Student: The target is hyaluronan synthase from Prevotellaceae, and the binder is a 63-residue minibinder.
Target sequence: MKKLSILIPAYNVERWLPRCLNSILSQVEDDIEIVIVDDGSTDTTLQCANEFAEKWNDIRVFSKHNEGVGAARNYLLDKACGEFIWFVDSDDYIAEGALRHIFSELNSTIDLLSVSYNGGVFTPFEGSATEYIQKGYINGYLWTKIIRRSVIEDAHIRFDPQRYSQEDWFFLMQVYPLLGNIKQITLQAYVYCDDNENSVMREAHAEHTRRNVADSRETICNFKRFIDSHRDQSYSRAYEQWMNFSAAGYLYSLFPIDYAMEEIKNDIKIFREKGVYPVGKTGRRKADLFLMFANHEKIYLLLVKLYRIFK
Starting binder, our first parent sequence: MDDFFDKSDDYRRIIFALMYLLGNKDKFKNEEDLYQAAKKVFGEDFDRDSDNFKKLYDYFLKN
Every structure and every outcome we discuss is computed; no binding has been measured. The first candidate is L18W + F42M + L56F, with L18 on helix 1, F42 on helix 2 and L56 on helix 3. How does it do?

Tutor: It comes out far behind the parent sequence in the prediction, so nothing is carried forward. L18 lies against the target's L306 and Y307; W18 keeps L306 but trades Y307 for F310. F42 and L56 both rest on F310. M42 hardly reaches it, while F56 holds it and adds L306. Nearby, the binder's K55 loses its contacts with I309. One inference is that F310 prefers an aromatic partner at 42, but three replacements arrive together, so the blame can't be assigned.

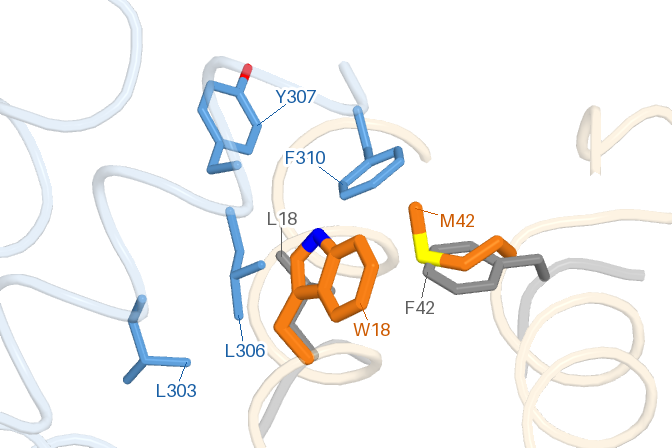
Close-up of L18W and F42M, with old side chains in gray, new ones in orange and the target's L303, L306, Y307 and F310 in blue. In every panel, a dashed line is a polar contact in that particular model; the text goes by what most predictions agree on, which may be fewer bonds.

Student: Next is Y11M + R12T, side by side on helix 1. Y11 touches the target's Y252, P256 and Y307, and R12 lies on Y252 near K286. What happens?

Tutor: This candidate comes out ahead in the prediction, and M11 and T12 join the parent sequence. M11 keeps all three of Y11's packing partners but gives up its side chain's hydrogen bond to the backbone of Y252. T12 makes a hydrogen bond to Y252. The likely gain is at 12, where a positive arginine no longer sits near the positive K286, though the pair was not tested separately.

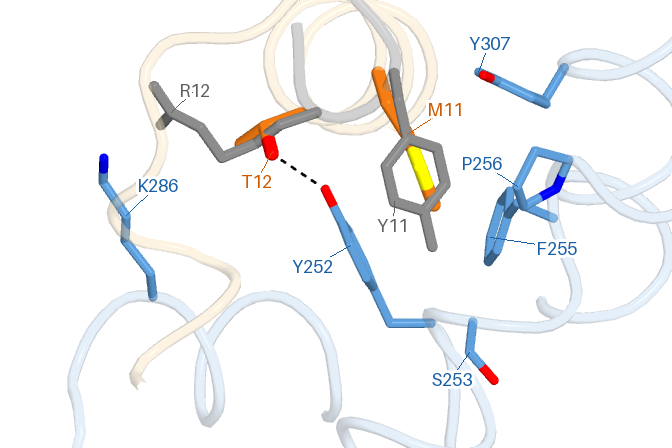
Close-up of Y11M and R12T, with the target's Y252, S253, F255, P256, K286 and Y307.

Student: Now M11F + I14W, both on helix 1. Does more aromatic surface help?

Tutor: It comes out behind in the prediction, so M11 and I14 stay. F11 keeps M11's partners and adds the target's F255; W14 keeps Y307 and F310 and adds K311. The binder's D10 even gains a salt bridge with K311. Against that, F5 loses its backbone hydrogen bond to K286, and F4 gives up F245 and A248, which F5 picks up. Perhaps the added bulk disturbs the loop, but the contacts don't settle it.

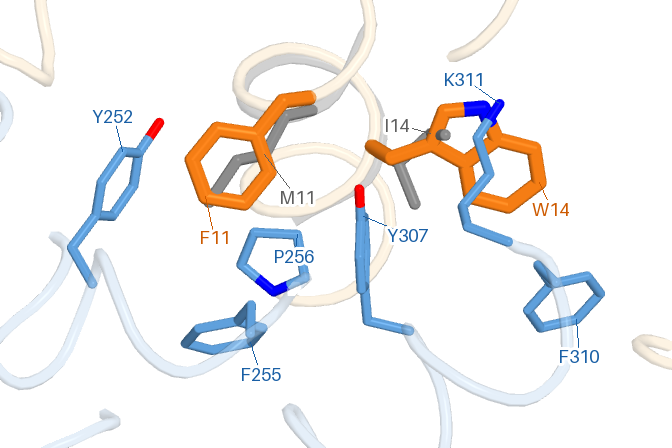
Close-up of M11F and I14W, with the target's Y252, F255, P256, Y307, F310 and K311.

Student: What about M1Y + F4Q + L56V? M1 and F4 are in the N-terminal loop, and L56 is on helix 3.

Tutor: In the prediction it falls far behind, and the parent sequence is unchanged. M1 had covered the target's W242, F245 and S246, F4 had covered F245, A248, G249 and Y252, and L56 had rested on F310. The model can't place this candidate reliably, so there are no new contacts to compare. A polar glutamine replacing phenylalanine on a largely hydrophobic patch is a plausible cause, but not an isolated one.

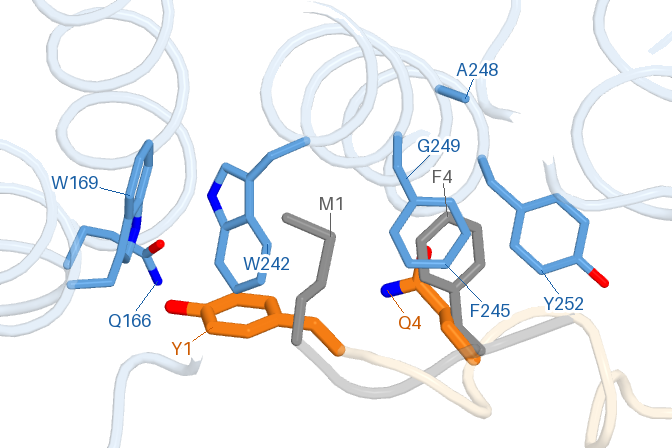
Close-up of M1Y and F4Q, with the target's Q166, W169, W242, F245, A248, G249 and Y252.

Student: Then M11R + N52Q, one on helix 1 and one on helix 3. N52 touches the target's F310 and K311.

Tutor: The candidate comes out ahead in the prediction, so R11 and Q52 are carried forward. R11 still packs against Y252, P256 and Y307, and its side chain now hydrogen-bonds to the backbone of Y252. Q52 keeps F310 and exchanges K311, including a hydrogen bond to its backbone, for I309. Arginine probably suits position 11 because it is long enough to keep the packing while adding a polar contact, but Q52 may deserve some of the credit.

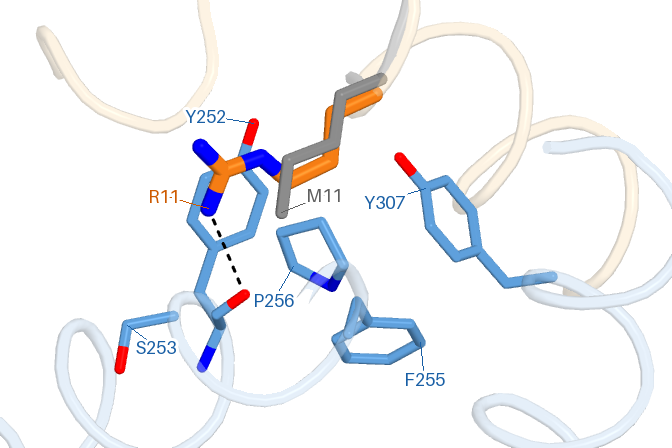
Close-up of M11R, with the target's Y252, S253, F255, P256 and Y307.

Student: Q52M + L56R stays on helix 3. Does it improve that end?

Tutor: No, it comes out far behind in the prediction, and both replacements are dropped. M52 keeps F310 but loses I309. R56 still lies on F310, as L56 did, while the binder's F46 lets go of it. A charged side chain is probably a poor partner for hydrophobic F310, though Q52M could contribute.

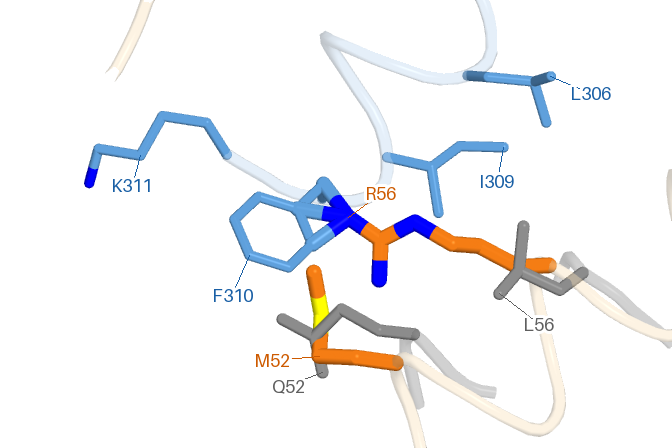
Close-up of Q52M and L56R, with the target's L306, I309, F310 and K311.

Student: Consider D2A + D9K + T12Y: two loop positions and one on helix 1. D9 and T12 both hydrogen-bond to the target's Y252.

Tutor: The prediction puts it about level with the parent sequence, so it is not adopted. A2, like D2, has only slight contact with the target. K9 loses the bond to Y252, whereas Y12 keeps one through its backbone. The binder's F16 also loses K286. It seems that D9's hydrogen bond is not essential, unless another replacement makes up for it.

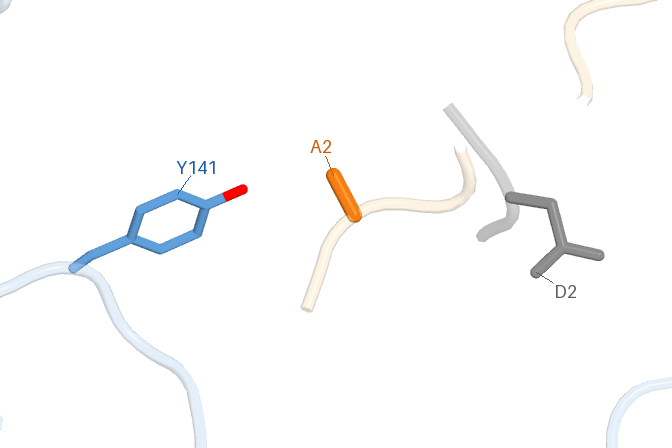
Close-up of D2A, with the old binder laid onto the new pose and the target's Y141 shown.

Student: T12D + Q52D puts an acid on helix 1 and another on helix 3. D12 would face the target's K286. Is that useful?

Tutor: The candidate comes out far behind in the prediction, and T12 and Q52 remain. D12 does what its charge suggests: it forms a salt bridge with K286 and keeps a hydrogen bond to Y252. But D52 keeps only F310, losing I309, and R11 loses its bond to the backbone of Y252. The likelier weak point is the negative charge at 52 against hydrophobic F310, though the two acids aren't separated.

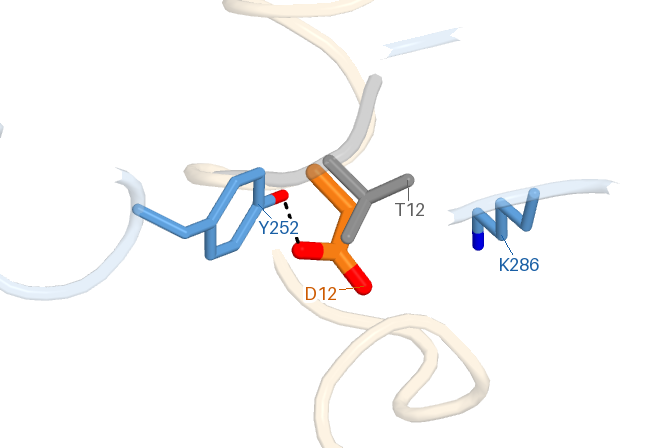
Close-up of T12D, with the target's Y252 and K286.

Student: Next comes D9E + R11H, in the loop and on helix 1.

Tutor: It comes out behind in the prediction, so D9 and R11 stay. E9 loses D9's hydrogen bond to Y252. H11 bonds to and packs against Y307, but no longer touches Y252 or P256. Since D9K also lost the Y252 bond in a candidate that stayed level, the shorter reach of histidine is the better suspect.

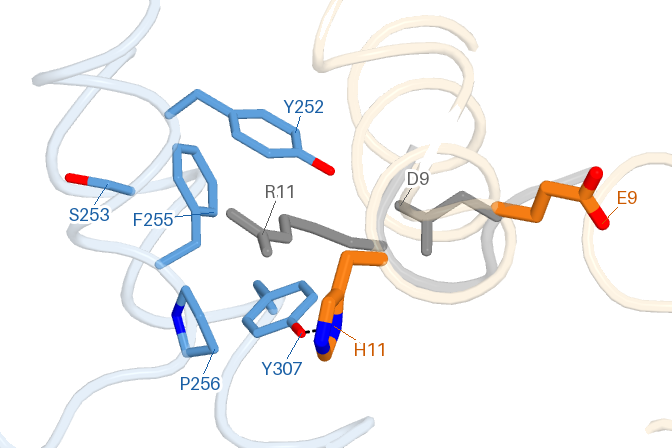
Close-up of R11H and D9E, with the target's Y252, S253, F255, P256 and Y307.

Student: And F42V + K55Y, on helices 2 and 3?

Tutor: That one is far behind in the prediction, and the parent sequence stands. V42 still touches the target's F310, as F42 did. Y55 keeps K55's contact with I309 and adds L306, so the contacts at 55 don't explain the loss. Valine's smaller, non-aromatic surface against F310 may, but this is an inference.

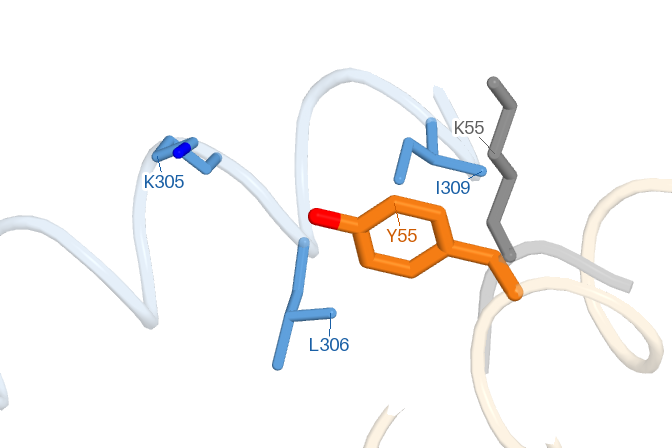
Close-up of K55Y, with the target's K305, L306 and I309.

Student: D10E + F42T returns to position 42. D10, on helix 1, only just reaches the target's K311.

Tutor: It comes out far behind in the prediction, and neither replacement is kept. E10 forms a salt bridge with K311, but T42 has no lasting contact with the target, and the binder's I14 and F46 also lose F310. The new polar contacts apparently don't make up for losing hydrophobic cover on F310.

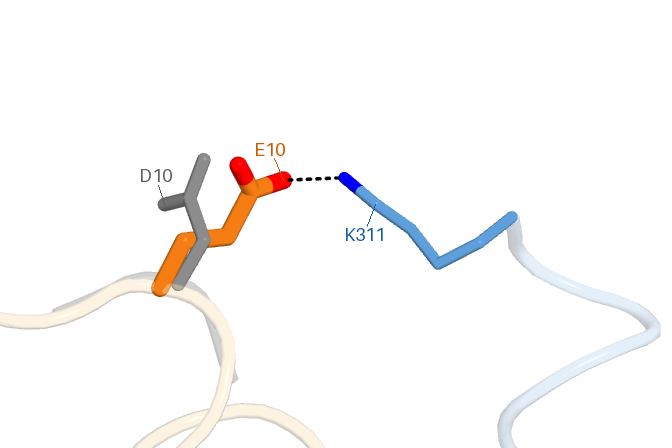
Close-up of D10E, with the target's K311.

Student: What does D2R + L56N do, in the loop and on helix 3?

Tutor: It lands far behind in the prediction, so D2 and L56 stay. D2 lies at the edge of the target's F245 and R284, and L56 rests on F310. The candidate has no reliable placement, so its new contacts can't be read. R2 would bring a positive charge near the positive R284, one possible reason, but L56N may matter as much.

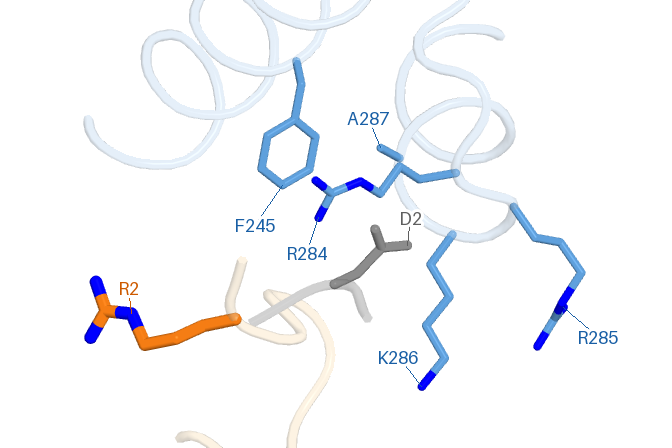
Close-up of D2R, with the variant laid onto the earlier design's pose and the target's F245, R284, R285, K286 and A287.

Student: F4P + I15T + M19I changes one loop residue and two on helix 1. What do the smaller side chains at 4 and 15 do?

Tutor: The candidate comes out ahead in the prediction, and P4, T15 and I19 all enter the parent sequence. P4 keeps the target's F245 and Y252 but drops G249, which F5 picks up along with F245. T15 keeps Y252, F255 and F290, and I19 keeps L289, F290, F293 and L303. With so little changed, the contacts don't explain the gain, and no one replacement can claim it.

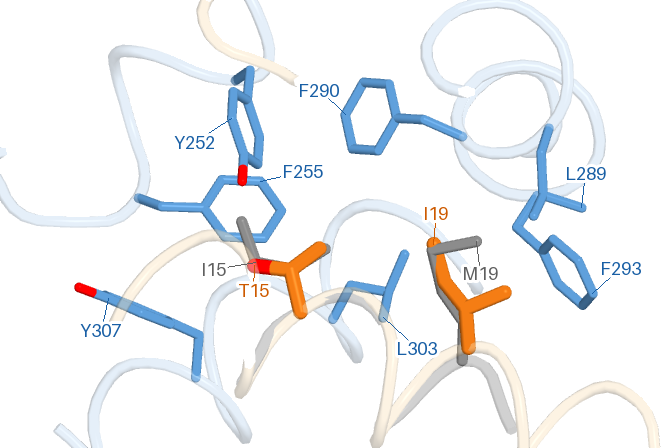
Close-up of I15T and M19I, with the target's Y252, F255, L289, F290, F293, L303 and Y307.

Student: Q52D + Y59E places two acids on helix 3. Y59 touches the target's L302, and K305 is nearby.

Tutor: It comes out far behind in the prediction, so Q52 and Y59 are retained. E59 keeps L302, adds L306 and forms a salt bridge with K305. D52, however, loses Q52's packing on I309 and its side chain's hydrogen bond to the I309 backbone, keeping only F310. As with T12D + Q52D, an acid at 52 is the shared suspect, still unproven.

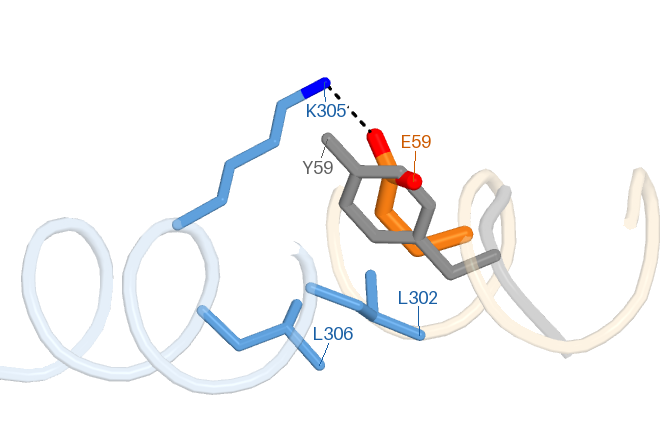
Close-up of Y59E, with the target's L302, K305 and L306.

Student: R11L + Y59I makes both positions plainly hydrophobic. Is that better?

Tutor: The two are about level in the prediction, so the parent sequence keeps R11 and Y59. L11 loses the hydrogen bond to the Y252 backbone but keeps Y252, P256 and Y307 and adds F255. I59 holds L302 and adds L306. The extra hydrophobic contact may offset the lost bond.

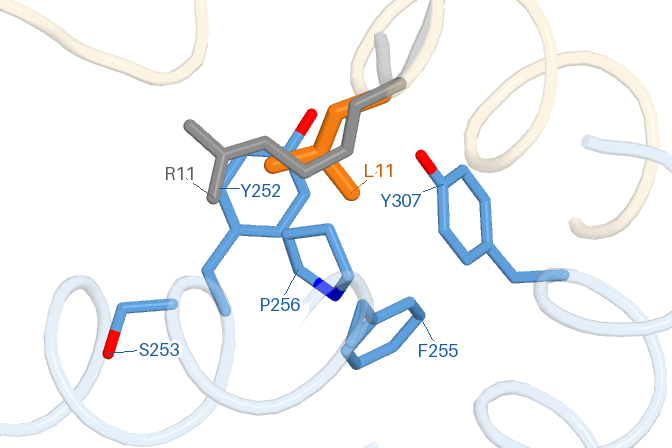
Close-up of R11L, with the target's Y252, S253, F255, P256 and Y307.

Student: And I14V + L18V + L56R, across helices 1 and 3?

Tutor: It comes out far behind in the prediction, and all three are rejected. I14 had covered the target's Y307, F310 and K311, L18 had covered L306, Y307 and F310, and L56 had covered F310. This candidate can't be placed reliably either. Shorter valines may cover less of that surface, and R56 adds a charge beside F310, so the causes remain tangled.

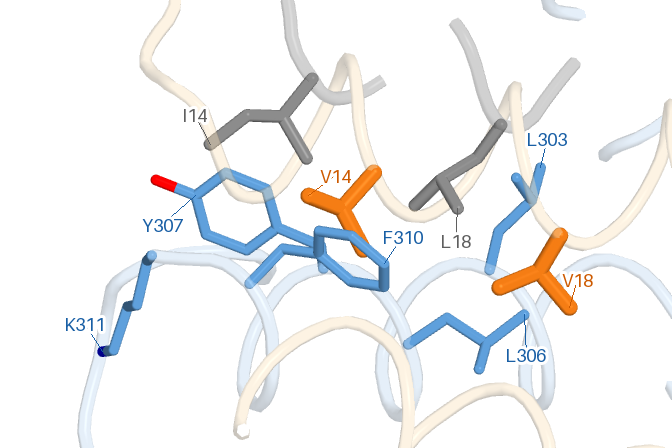
Close-up of L18V and I14V, with the variant laid onto the earlier design's pose and the target's L303, L306, Y307, F310 and K311.

Student: Which design is the overall best, then?

Tutor: It is the parent sequence formed by F4P + I15T + M19I, which also carries R11, T12 and Q52. It comes out far ahead of the starting binder in the prediction.
Final binder: MDDPFDKSDDRTRITFALIYLLGNKDKFKNEEDLYQAAKKVFGEDFDRDSDQFKKLYDYFLKN

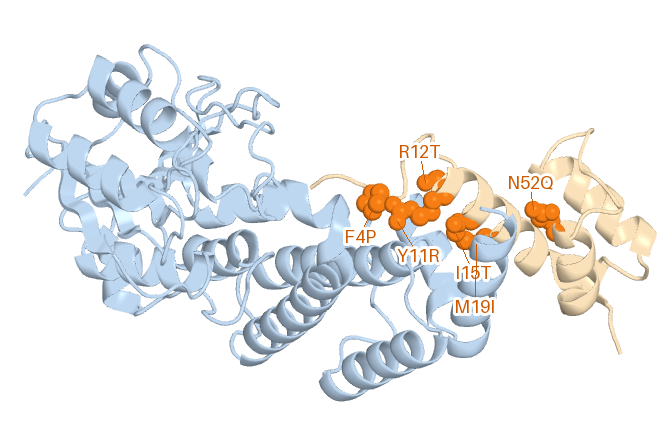
The whole final complex, with the target in pale blue, the binder in pale orange and the side chains that differ from the start as orange spheres.

Student: So what does this target want from a binder?

Tutor: The predictions favor a largely hydrophobic face. In the loop, M1, P4 and F5 cover the target's F245 and its neighbors. Along helix 1, I14, L18, I19 and L22 cover the stretch from L289 to F310, with T15 on Y252, F255 and F290. Around F310, keep F42 aromatic and L56 as leucine: every candidate that changes either falls far behind, though always alongside other replacements.

Position 11 favors a side chain that reaches Y252, P256 and Y307. Arginine and leucine look equivalent there, while histidine loses reach. At 12, a small polar threonine suits Y252 and avoids arginine's clash of charge with K286. At 52, glutamine is favored and aspartate looks risky. Position 59 seems to accept tyrosine or isoleucine.

Above all, don't chase salt bridges at the expense of hydrophobic cover. Those gained with K286, K305 and K311 all appear in candidates that come out behind, although none was tested alone.